# A Nanobody on the Edge of a MutS-like Domain: Case Study in Molecular Recognition

The target is a bacterial protein domain resembling the N-terminal domain of MutS, a family known for its part in DNA mismatch repair. The sequence studied may be one domain of a longer protein.

Target sequence: MIAKKLINRYKELKQQVPDCILVMQVGIFMQVMNDDAHTIAELTGLQLQMGGDVNQPVVVGGFPHSGLNKYVGLLVREGHSVAVALQDEQKERHIREIIRVEIQKL

The binder is a nanobody, a single antibody domain that makes most of its contacts through three loops, CDR1 to CDR3. Its residues are numbered sequentially along the chain shown.

Starting nanobody sequence: QVQLVESGGGLVQAGGSLRLSCVVSGSTGSEIRYGWYRQAPGKQRELVAAIDFLNFIYYVDSVKGRFTISKDNAKKTVYLQMNSLKPEDTADYFCNLRSLVTTDLDVWGQGTQVTVSS

This is the structural model for those sequences.
Amino acid sequence: MIAKKLINRYKELKQQVPDCILVMQVGIFMQVMNDDAHTIAELTGLQLQMGGDVNQPVVVGGFPHSGLNKYVGLLVREGHSVAVALQDEQKERHIREIIRVEIQKL
Amino acid sequence: QVQLVESGGGLVQAGGSLRLSCVVSGSTGSEIRYGWYRQAPGKQRELVAAIDFLNFIYYVDSVKGRFTISKDNAKKTVYLQMNSLKPEDTADYFCNLRSLVTTDLDVWGQGTQVTVSS
């Protein structure tokens, strides 16, 4: 299954927030990709799916948009900055919120 | 032109099962989502189950554990297996297909009636 427009948009937005876990709305779900997907799956047990093509596979995690606050809260508690991208009525996606976590020195 | 045709509705006793089918014709692109909605008389249409092109699945709480959405891409068909049916499941059931990336693809079937008698 090829999801080139959505994958390309995720990559484009991730370049704006390379230090954040990016969660991007796709319909009724929030999606995370690649390293961000692995991070959230380790913390939550979230099921992962494969997208992209055979030459450039993309690991995708997804959770219902209604769970956004729960998942953001868990990520922030574990020390991860989070960027939230939402879709508008035109199905265009933009970063709408960034929650940054202070890095503590040890 | 994209068209959706539902089938499989009917009259069934409480506790029974039905399998709804939605056959898709036309070119849809790949970044799409299917939904089963229902509407009882005098009520708003509600989303019952959805499956997207990556197989992320949603169910409304009232049907979790009883209904299963699935798809067969080769047959261009979406199913709703409805088990343990209750009278409150009585409604017109509608198949929906919409694009996740554009606004110009949002198609509804004509519906199939499900009636659950006590």
């Amino acid at each position: 299954m090829i999801a080139k427009k959505l994958i390309n948009r995720y990559k484009e937005l991730k370049q704006q927030v390379p230090d954040c876990i990016l969660v991007m709305q796709v319909g009724i779900f929030m999606q995370v990709m690649n390293d961000d997907a692995h991070t959230i799956a380790e913390l939550t047990g979230l099921q992962l799916q494969m997208g992209g093509d055979v030459n450039q596979p993309v690991v995708v995690g997804g959770f219902p948009h209604s769970g956004l606050n729960k998942y953001v809260g868990l990520l922030v508690r574990e020390g991860h900055s989070v960027a939230v991208a939402l879709q508008d009525e035109q199905k265009e996606r933009h970063i709408r919120e960034i929650i940054r976590v202070e890095i503590q020195k040890l | 032109q994209v068209q959706l045709v539902e089938s499989g509705g009917g009259l069934v006793q409480a506790g029974g099962s039905l399998r709804l089918s939605c056959v898709v014709s036309g070119s849809t692109g790949s970044e799409i989502r299917y939904g089963w909605y229902r509407q009882a008389p005098g009520k708003q249409r509600e989303l019952v189950a959805a499956i997207d092109f990556l197989n992320f699945i949603y169910y409304v709480d009232s049907v979790k554990g009883r209904f299963t959405i699935s798809k067969d891409n080769a047959k261009k068909t979406v199913y709703l297996q409805m088990n343990s049916l209750k009278p409150e499941d009585t409604a017109d059931y509608f198949c929906n297909l919409r694009s996740l990336v554009t606004t110009d693809l949002d198609v509804w079937g004509q519906g199939t009636q499900v009636t659950v008698s006590s």

The site combines several stretches of the target. The N-terminal segment, M1 to L6, offers small and greasy side chains, exposed backbone and the positive charge of K5. Beside it lie strand residues V26, F29 and Q31, with I28 in a nearby loop. Q49, V60, G61 and G62 form a further patch, part polar and part apolar, while Q90, K91 and R93 add a polar, positively charged edge.

Both the structures and the verdicts below are computed: each reflects how a prediction model sees the interface, and none was measured in a laboratory. Each mutation was made on the working design, the best version so far, which at first was the starting nanobody.

## 1. F53→Y in CDR2

Variant F53→Y on the binder; predicted affinity increased relative to the working design, so the mutation was carried forward. F53 had packed against the target's A3 and L6. Y53 kept L6 but not A3, while neighboring D52 gained contact with F29 and S30 lost a hydrogen bond to the backbone of I2. Tyrosine keeps the aromatic ring and adds a polar hydroxyl, which may suit this mixed surface, though the contacts alone do not explain the gain.

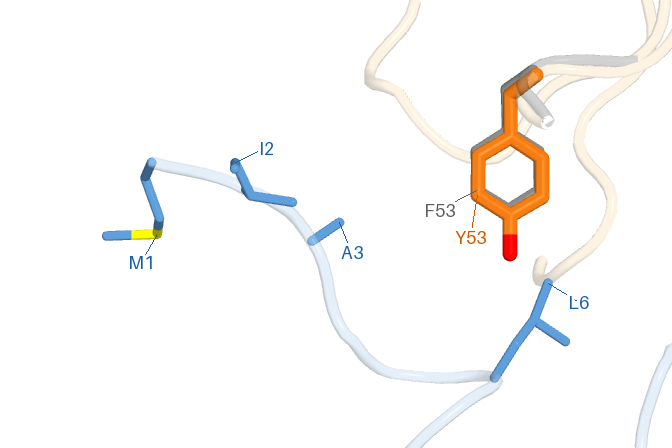
F53→Y on the binder, with the old side chain in gray, the new one in orange and target residues M1, I2, A3 and L6 in blue. Dashes in these pictures mark polar contacts in a single prediction; a bond that most other predictions lack is treated as absent in the text.

## 2. E31→L in CDR1

Next to the working design, the E31→L variant was predicted to bind the target far worse, and it was set aside. E31 had packed on A3, K5 and L6 of the target, and its side chain had hydrogen-bonded to the backbone of K5 and L6. With L31, the model could no longer place the nanobody with confidence, so no new contacts can be described. A likely reason is that leucine has neither the charge to complement K5 nor a polar group to pair with exposed backbone.

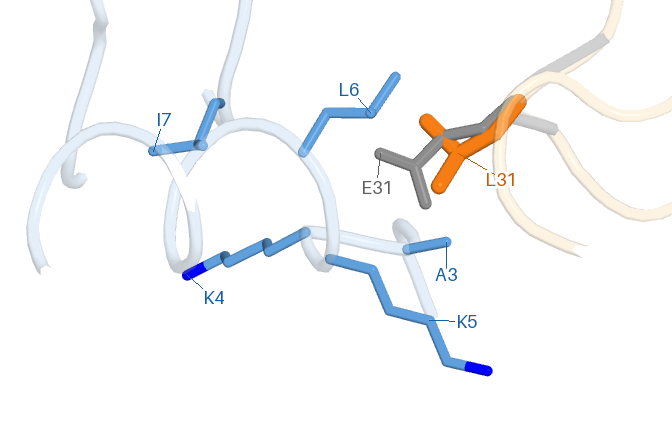
E31→L laid onto the earlier design's pose, near target residues A3, K4, K5, L6 and I7.

## 3. F56→W in CDR2

Mutation: F56→W. Predicted effect on the binder's hold on the target: looser. The working design kept F56, which packed on F29, Q31, Q49, V60, G61 and G62 of the target. W56 touched the same six residues. Nearby, Y53 gained a hydrogen bond to Q31, while D52 lost its contact with F29. The contact pattern does not account for the loss; tryptophan's greater bulk may simply fit this patch less comfortably.

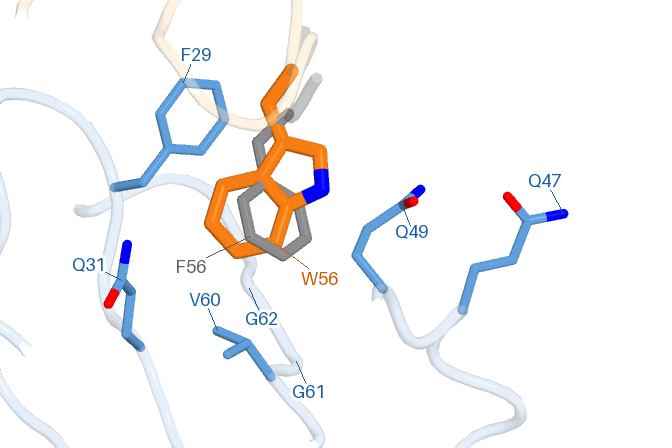
F56→W beside target residues F29, Q31, Q47, Q49, V60, G61 and G62.

## 4. D52→N in CDR2

Variant D52→N on the binder; predicted affinity increased relative to the working design, which now took up N52. D52 had packed on the target's F29. N52 instead hydrogen-bonded to Q31, and Y53 next to it gained a hydrogen bond to the same glutamine. Asparagine is close to aspartate in size but carries no charge, and a neutral amide is probably a better partner for the neutral amide of Q31.

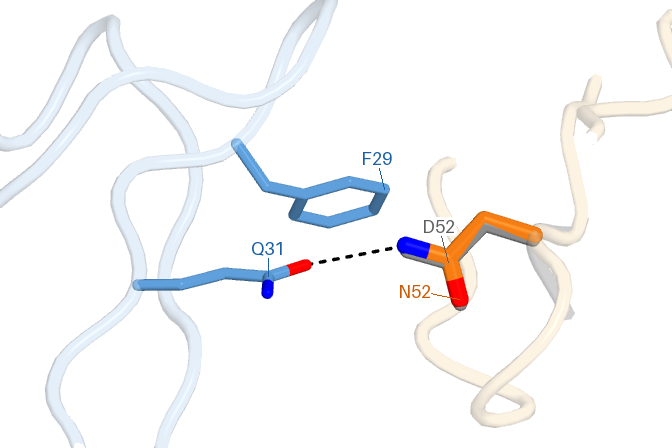
D52→N beside target residues F29 and Q31.

## 5. V101→Q in CDR3

Next to the working design, the V101→Q variant was predicted to bind the target far worse, and V101 was retained. This valine had packed on both K5 and L6 of the target; Q101 kept K5 but lost L6. The likely cost is a polar side chain where a greasy one had met leucine, with no new hydrogen bond in the model to repay it.

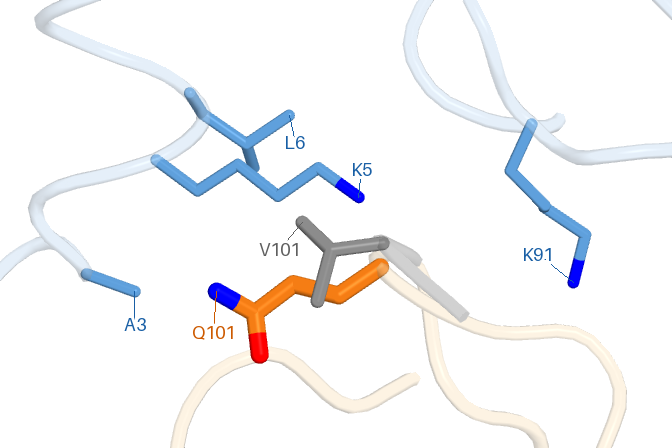
V101→Q beside target residues A3, K5, L6 and K91.

## 6. R33→Q in CDR1 with R98→E in CDR3

Mutations: R33→Q and R98→E, made together. Predicted effect on the binder's hold on the target: tighter. Both entered the working design. R33 had made no steady contact, whereas Q33 packed on I28 of the target and its side chain hydrogen-bonded to that residue's backbone. R98 had only grazed K91; E98 formed a salt bridge with it. L47 and A50 also came to pack on I28, and Y58 on P64, while the backbone of T102 lost a hydrogen bond to K91. Replacing a positive charge near a lysine with a negative one is a plausible source of gain, but the pair was never separated, so neither mutation can claim the credit.

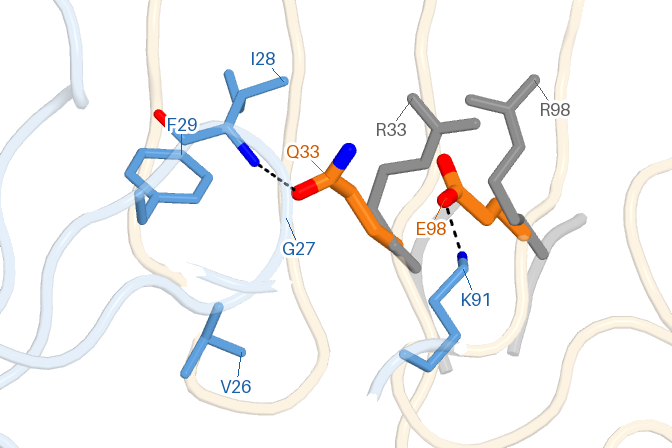
R33→Q and R98→E beside target residues V26, G27, I28, F29 and K91.

## 7. A50→R in CDR2 with V101→Y in CDR3

Variant A50→R with V101→Y on the binder; predicted affinity decreased relative to the working design, which stayed unchanged. R50 still packed on the target's I28, as A50 had, and Y101 still packed on K5 and L6, as V101 had. The losses fell elsewhere: Q33 gave up both its packing and its hydrogen bond at I28, and L47 also left that residue. T102 regained its backbone hydrogen bond to K91. The bulk and charge of R50 may have crowded the area around I28, but the trial cannot say which mutation did the harm.

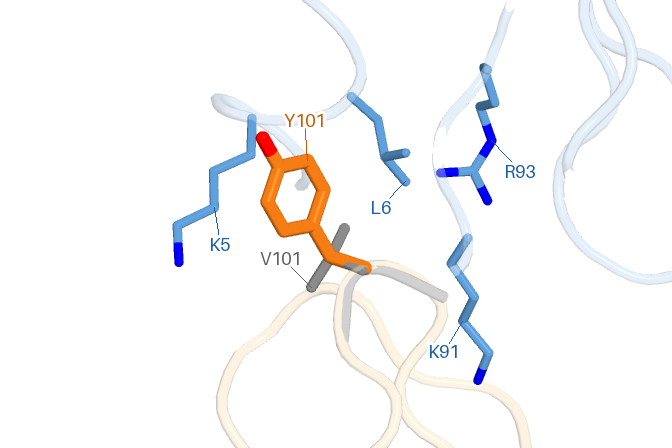
V101→Y, one of the two mutations, beside target residues K5, L6, K91 and R93.

## 8. Y53→R with I57→L, both in CDR2

Next to the working design, the variant with Y53→R and I57→L was predicted to bind the target worse, and neither mutation was kept. Y53 had packed on A3 and L6 of the target and hydrogen-bonded to Q31; R53 retained only a slight touch on A3. Residue 57 was marginal in both forms, with L57 brushing F29 and P64. E31 also lost its contacts with K5 and its hydrogen bond to the backbone of L6, gaining only packing on I2. Losing an aromatic ring beside L6 probably hurt, though the paired design leaves the blame shared.

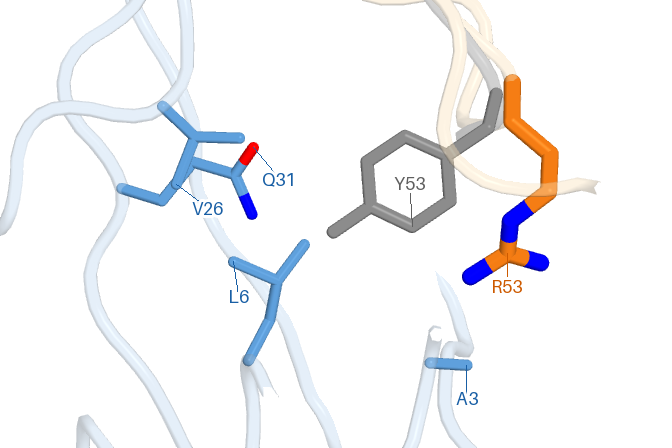
Y53→R, one of the two mutations, beside target residues A3, L6, V26 and Q31.

## 9. Q33→Y in CDR1

Mutation: Q33→Y. Predicted effect on the binder's hold on the target: far looser. The working design therefore kept Q33. Y33 still packed on the target's I28 but lost the hydrogen bond to its backbone. E31, in the same loop, lost its contact with K5 and its hydrogen bonds to the backbone of K5 and L6. Tyrosine's larger ring may have disturbed the loop, costing more than its own contact would suggest.

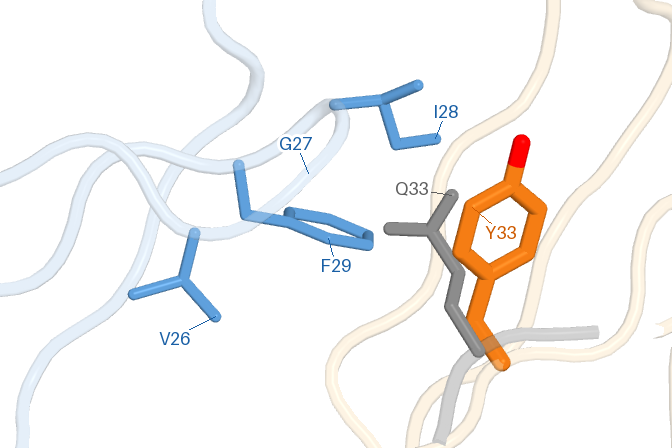
Q33→Y beside target residues V26, G27, I28 and F29.

## 10. T103→S in CDR3

Variant T103→S on the binder; predicted affinity matched to the working design, which was left as it was. T103 had packed on the target's Q90. S103 did the same and added a hydrogen bond to it. Serine keeps the hydroxyl and loses only a methyl group, so a small effect is unsurprising; the extra bond brought no visible benefit.

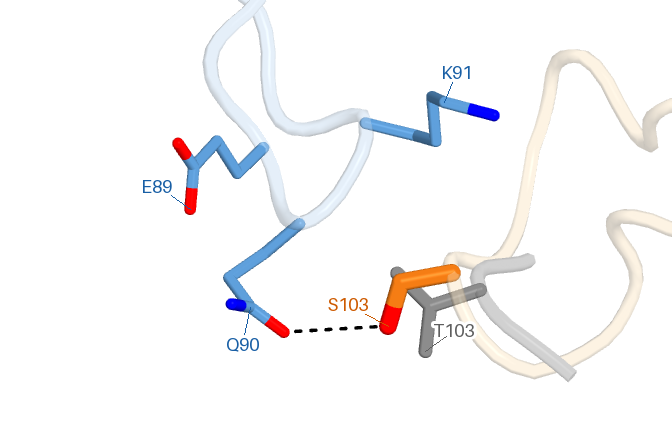
T103→S beside target residues E89, Q90 and K91.

## 11. L54→R in CDR2 with L100→I in CDR3

Next to the working design, the variant with L54→R and L100→I was predicted to bind the target far worse, and both leucines stayed. L54 had packed on V60 of the target; R54 still did, adding contact with Q49 and a hydrogen bond from its own backbone to that residue. I100 preserved L100's packing on L6 and V26 and its backbone hydrogen bond to R93. E31, however, lost its contact with K5 and its hydrogen bonds to the backbone of K5 and L6. A charged side chain against V60 is a reasonable suspect, but not a proven one.

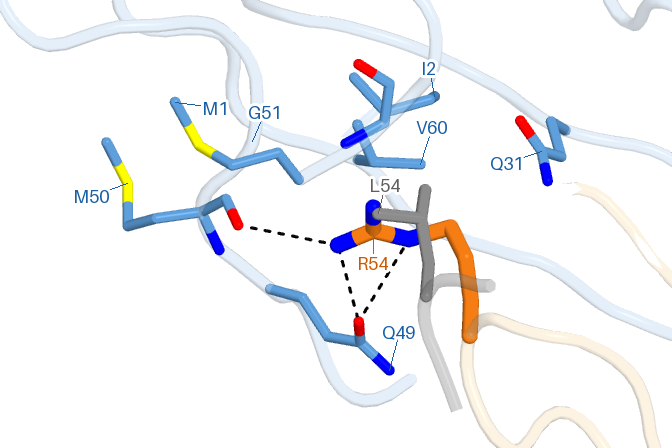
L54→R, one of the two mutations, beside target residues M1, I2, Q31, Q49, M50, G51 and V60.

## 12. L54→R with F56→T, both in CDR2

Mutations: L54→R and F56→T. Predicted effect on the binder's hold on the target: far looser. Neither was carried forward. R54 again packed on V60 and gained a backbone hydrogen bond to Q49. T56 held F29 and G62 and reached F63, but lost F56's contacts with Q31, Q49, V60 and G61. N52 lost its hydrogen bond to Q31, and E31 its contacts with K5, while Q33 and A50 gained packing on F29. Threonine is probably too small to fill the place of phenylalanine, though the loss belongs to the pair.

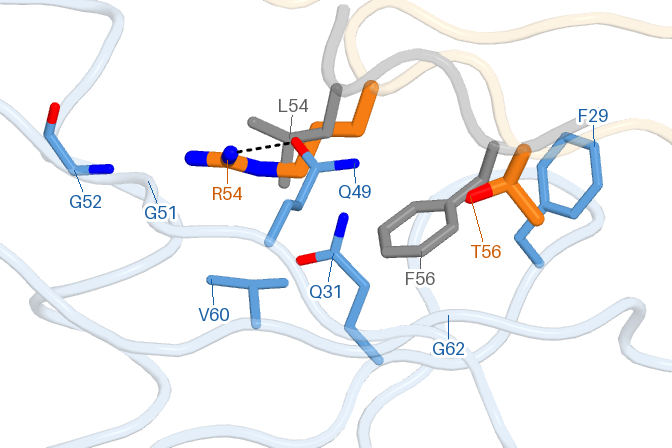
L54→R and F56→T beside target residues F29, Q31, Q49, G51, G52, V60 and G62.

## 13. F56→L in CDR2 with T103→V in CDR3

Variant F56→L with T103→V on the binder; predicted affinity decreased relative to the working design, which kept F56 and T103. L56 packed on F29, Q31 and G62 of the target but lost Q49, V60 and G61. V103 packed on Q90 just as T103 had. The narrower reach of L56, greasy but not aromatic, is the likelier cause, although the two changes were not tested apart.

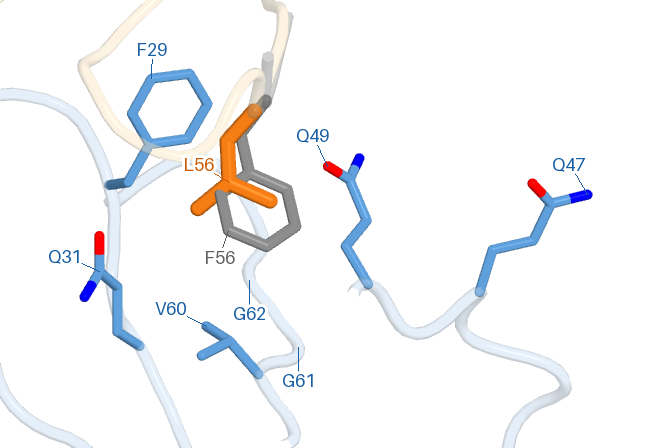
F56→L, one of the two mutations, beside target residues F29, Q31, Q47, Q49, V60, G61 and G62.

## 14. E31→D in CDR1

Next to the working design, the E31→D variant was predicted to bind the target equally well, and E31 was retained. D31's side chain exchanged the hydrogen bonds to the backbone of K5 and L6 for one to the backbone of A3. It still packed on A3 and L6, but not on K5, and L100 lost its contact with L6. Aspartate is shorter but keeps the acid group, which may be why the change was tolerated.

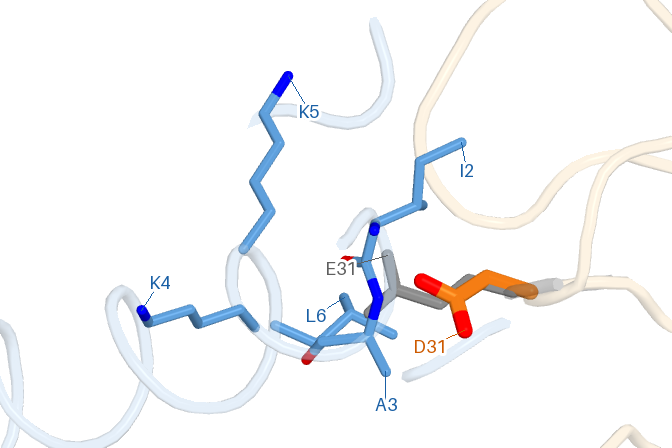
E31→D beside target residues I2, A3, K4, K5 and L6.

## 15. Y58→A in CDR2

Mutation: Y58→A. Predicted effect on the binder's hold on the target: neither tighter nor looser. The working design kept Y58, which had packed on I28, F29 and P64 of the target. A58 still met F29 and P64 but lost I28, as did L47. Most of the tyrosine side chain therefore appears dispensable here, perhaps because neighboring residues cover the same surface.

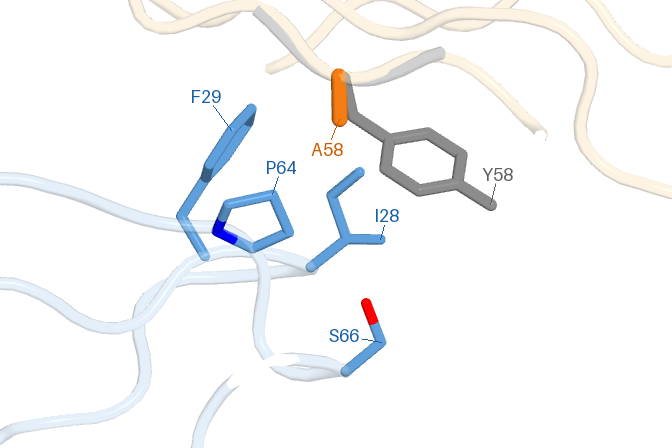
Y58→A beside target residues I28, F29, P64 and S66.

## 16. T103→G in CDR3

Variant T103→G on the binder; predicted affinity matched to the working design, which again stayed unchanged. T103's packing on the target's Q90 gave way to faint touches on E89, Q90 and K91. Nearby, E98 added packing on K91, and the backbone of T102 gained a hydrogen bond to the same lysine. The side chain at 103 seems to contribute little, perhaps with these neighboring contacts making up for its loss.

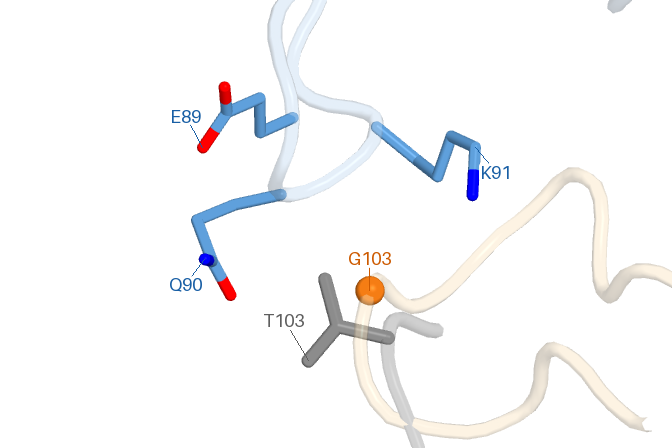
T103→G beside target residues E89, Q90 and K91.

## The final design

The best design overall was the working design that emerged from trial 6, carrying R33→Q, D52→N, F53→Y and R98→E. Its predicted affinity was far higher than that of the starting nanobody, and the model placed it with confidence.

Final nanobody sequence: QVQLVESGGGLVQAGGSLRLSCVVSGSTGSEIQYGWYRQAPGKQRELVAAINYLNFIYYVDSVKGRFTISKDNAKKTVYLQMNSLKPEDTADYFCNLESLVTTDLDVWGQGTQVTVSS

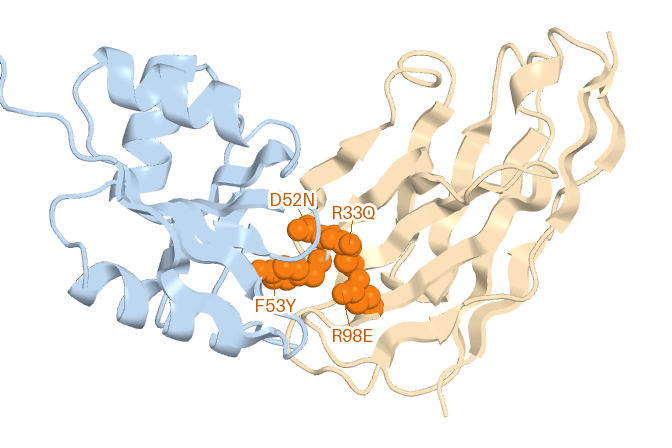
The whole final complex, with the target in pale blue, the binder in pale orange and the side chains that differ from the start as orange spheres.

## What this target wants from a binder

At the N-terminal segment, the predictions favor an acidic side chain at binder position 31, where glutamate and aspartate served equally well and leucine failed. They favor a compact, greasy residue at 101, facing K5 and L6: glutamine was far worse, and tyrosine came with a loss in a paired trial. At 53, tyrosine improved on phenylalanine, while arginine did poorly in company with another change.

Along the central strands, phenylalanine at 56 is the preferred filler. Tryptophan was worse on its own, and leucine and threonine were worse in pairs. Neutral asparagine at 52 suits Q31 better than aspartate did. Leucine at 54, against V60, looks worth keeping, since both designs with arginine there fell far behind, though each carried a second mutation. Glutamine at 33 suits I28 and its exposed backbone better than tyrosine.

At the charged edge, glutamate at 98 makes sense opposite K91, though its benefit was never separated from that of Q33. Positions 58 and 103 tolerate trimming and are poor places to seek large gains. Above all, the predictions advise against losing the acid at 31, putting a polar side chain at 101 or crowding position 33 with a large ring.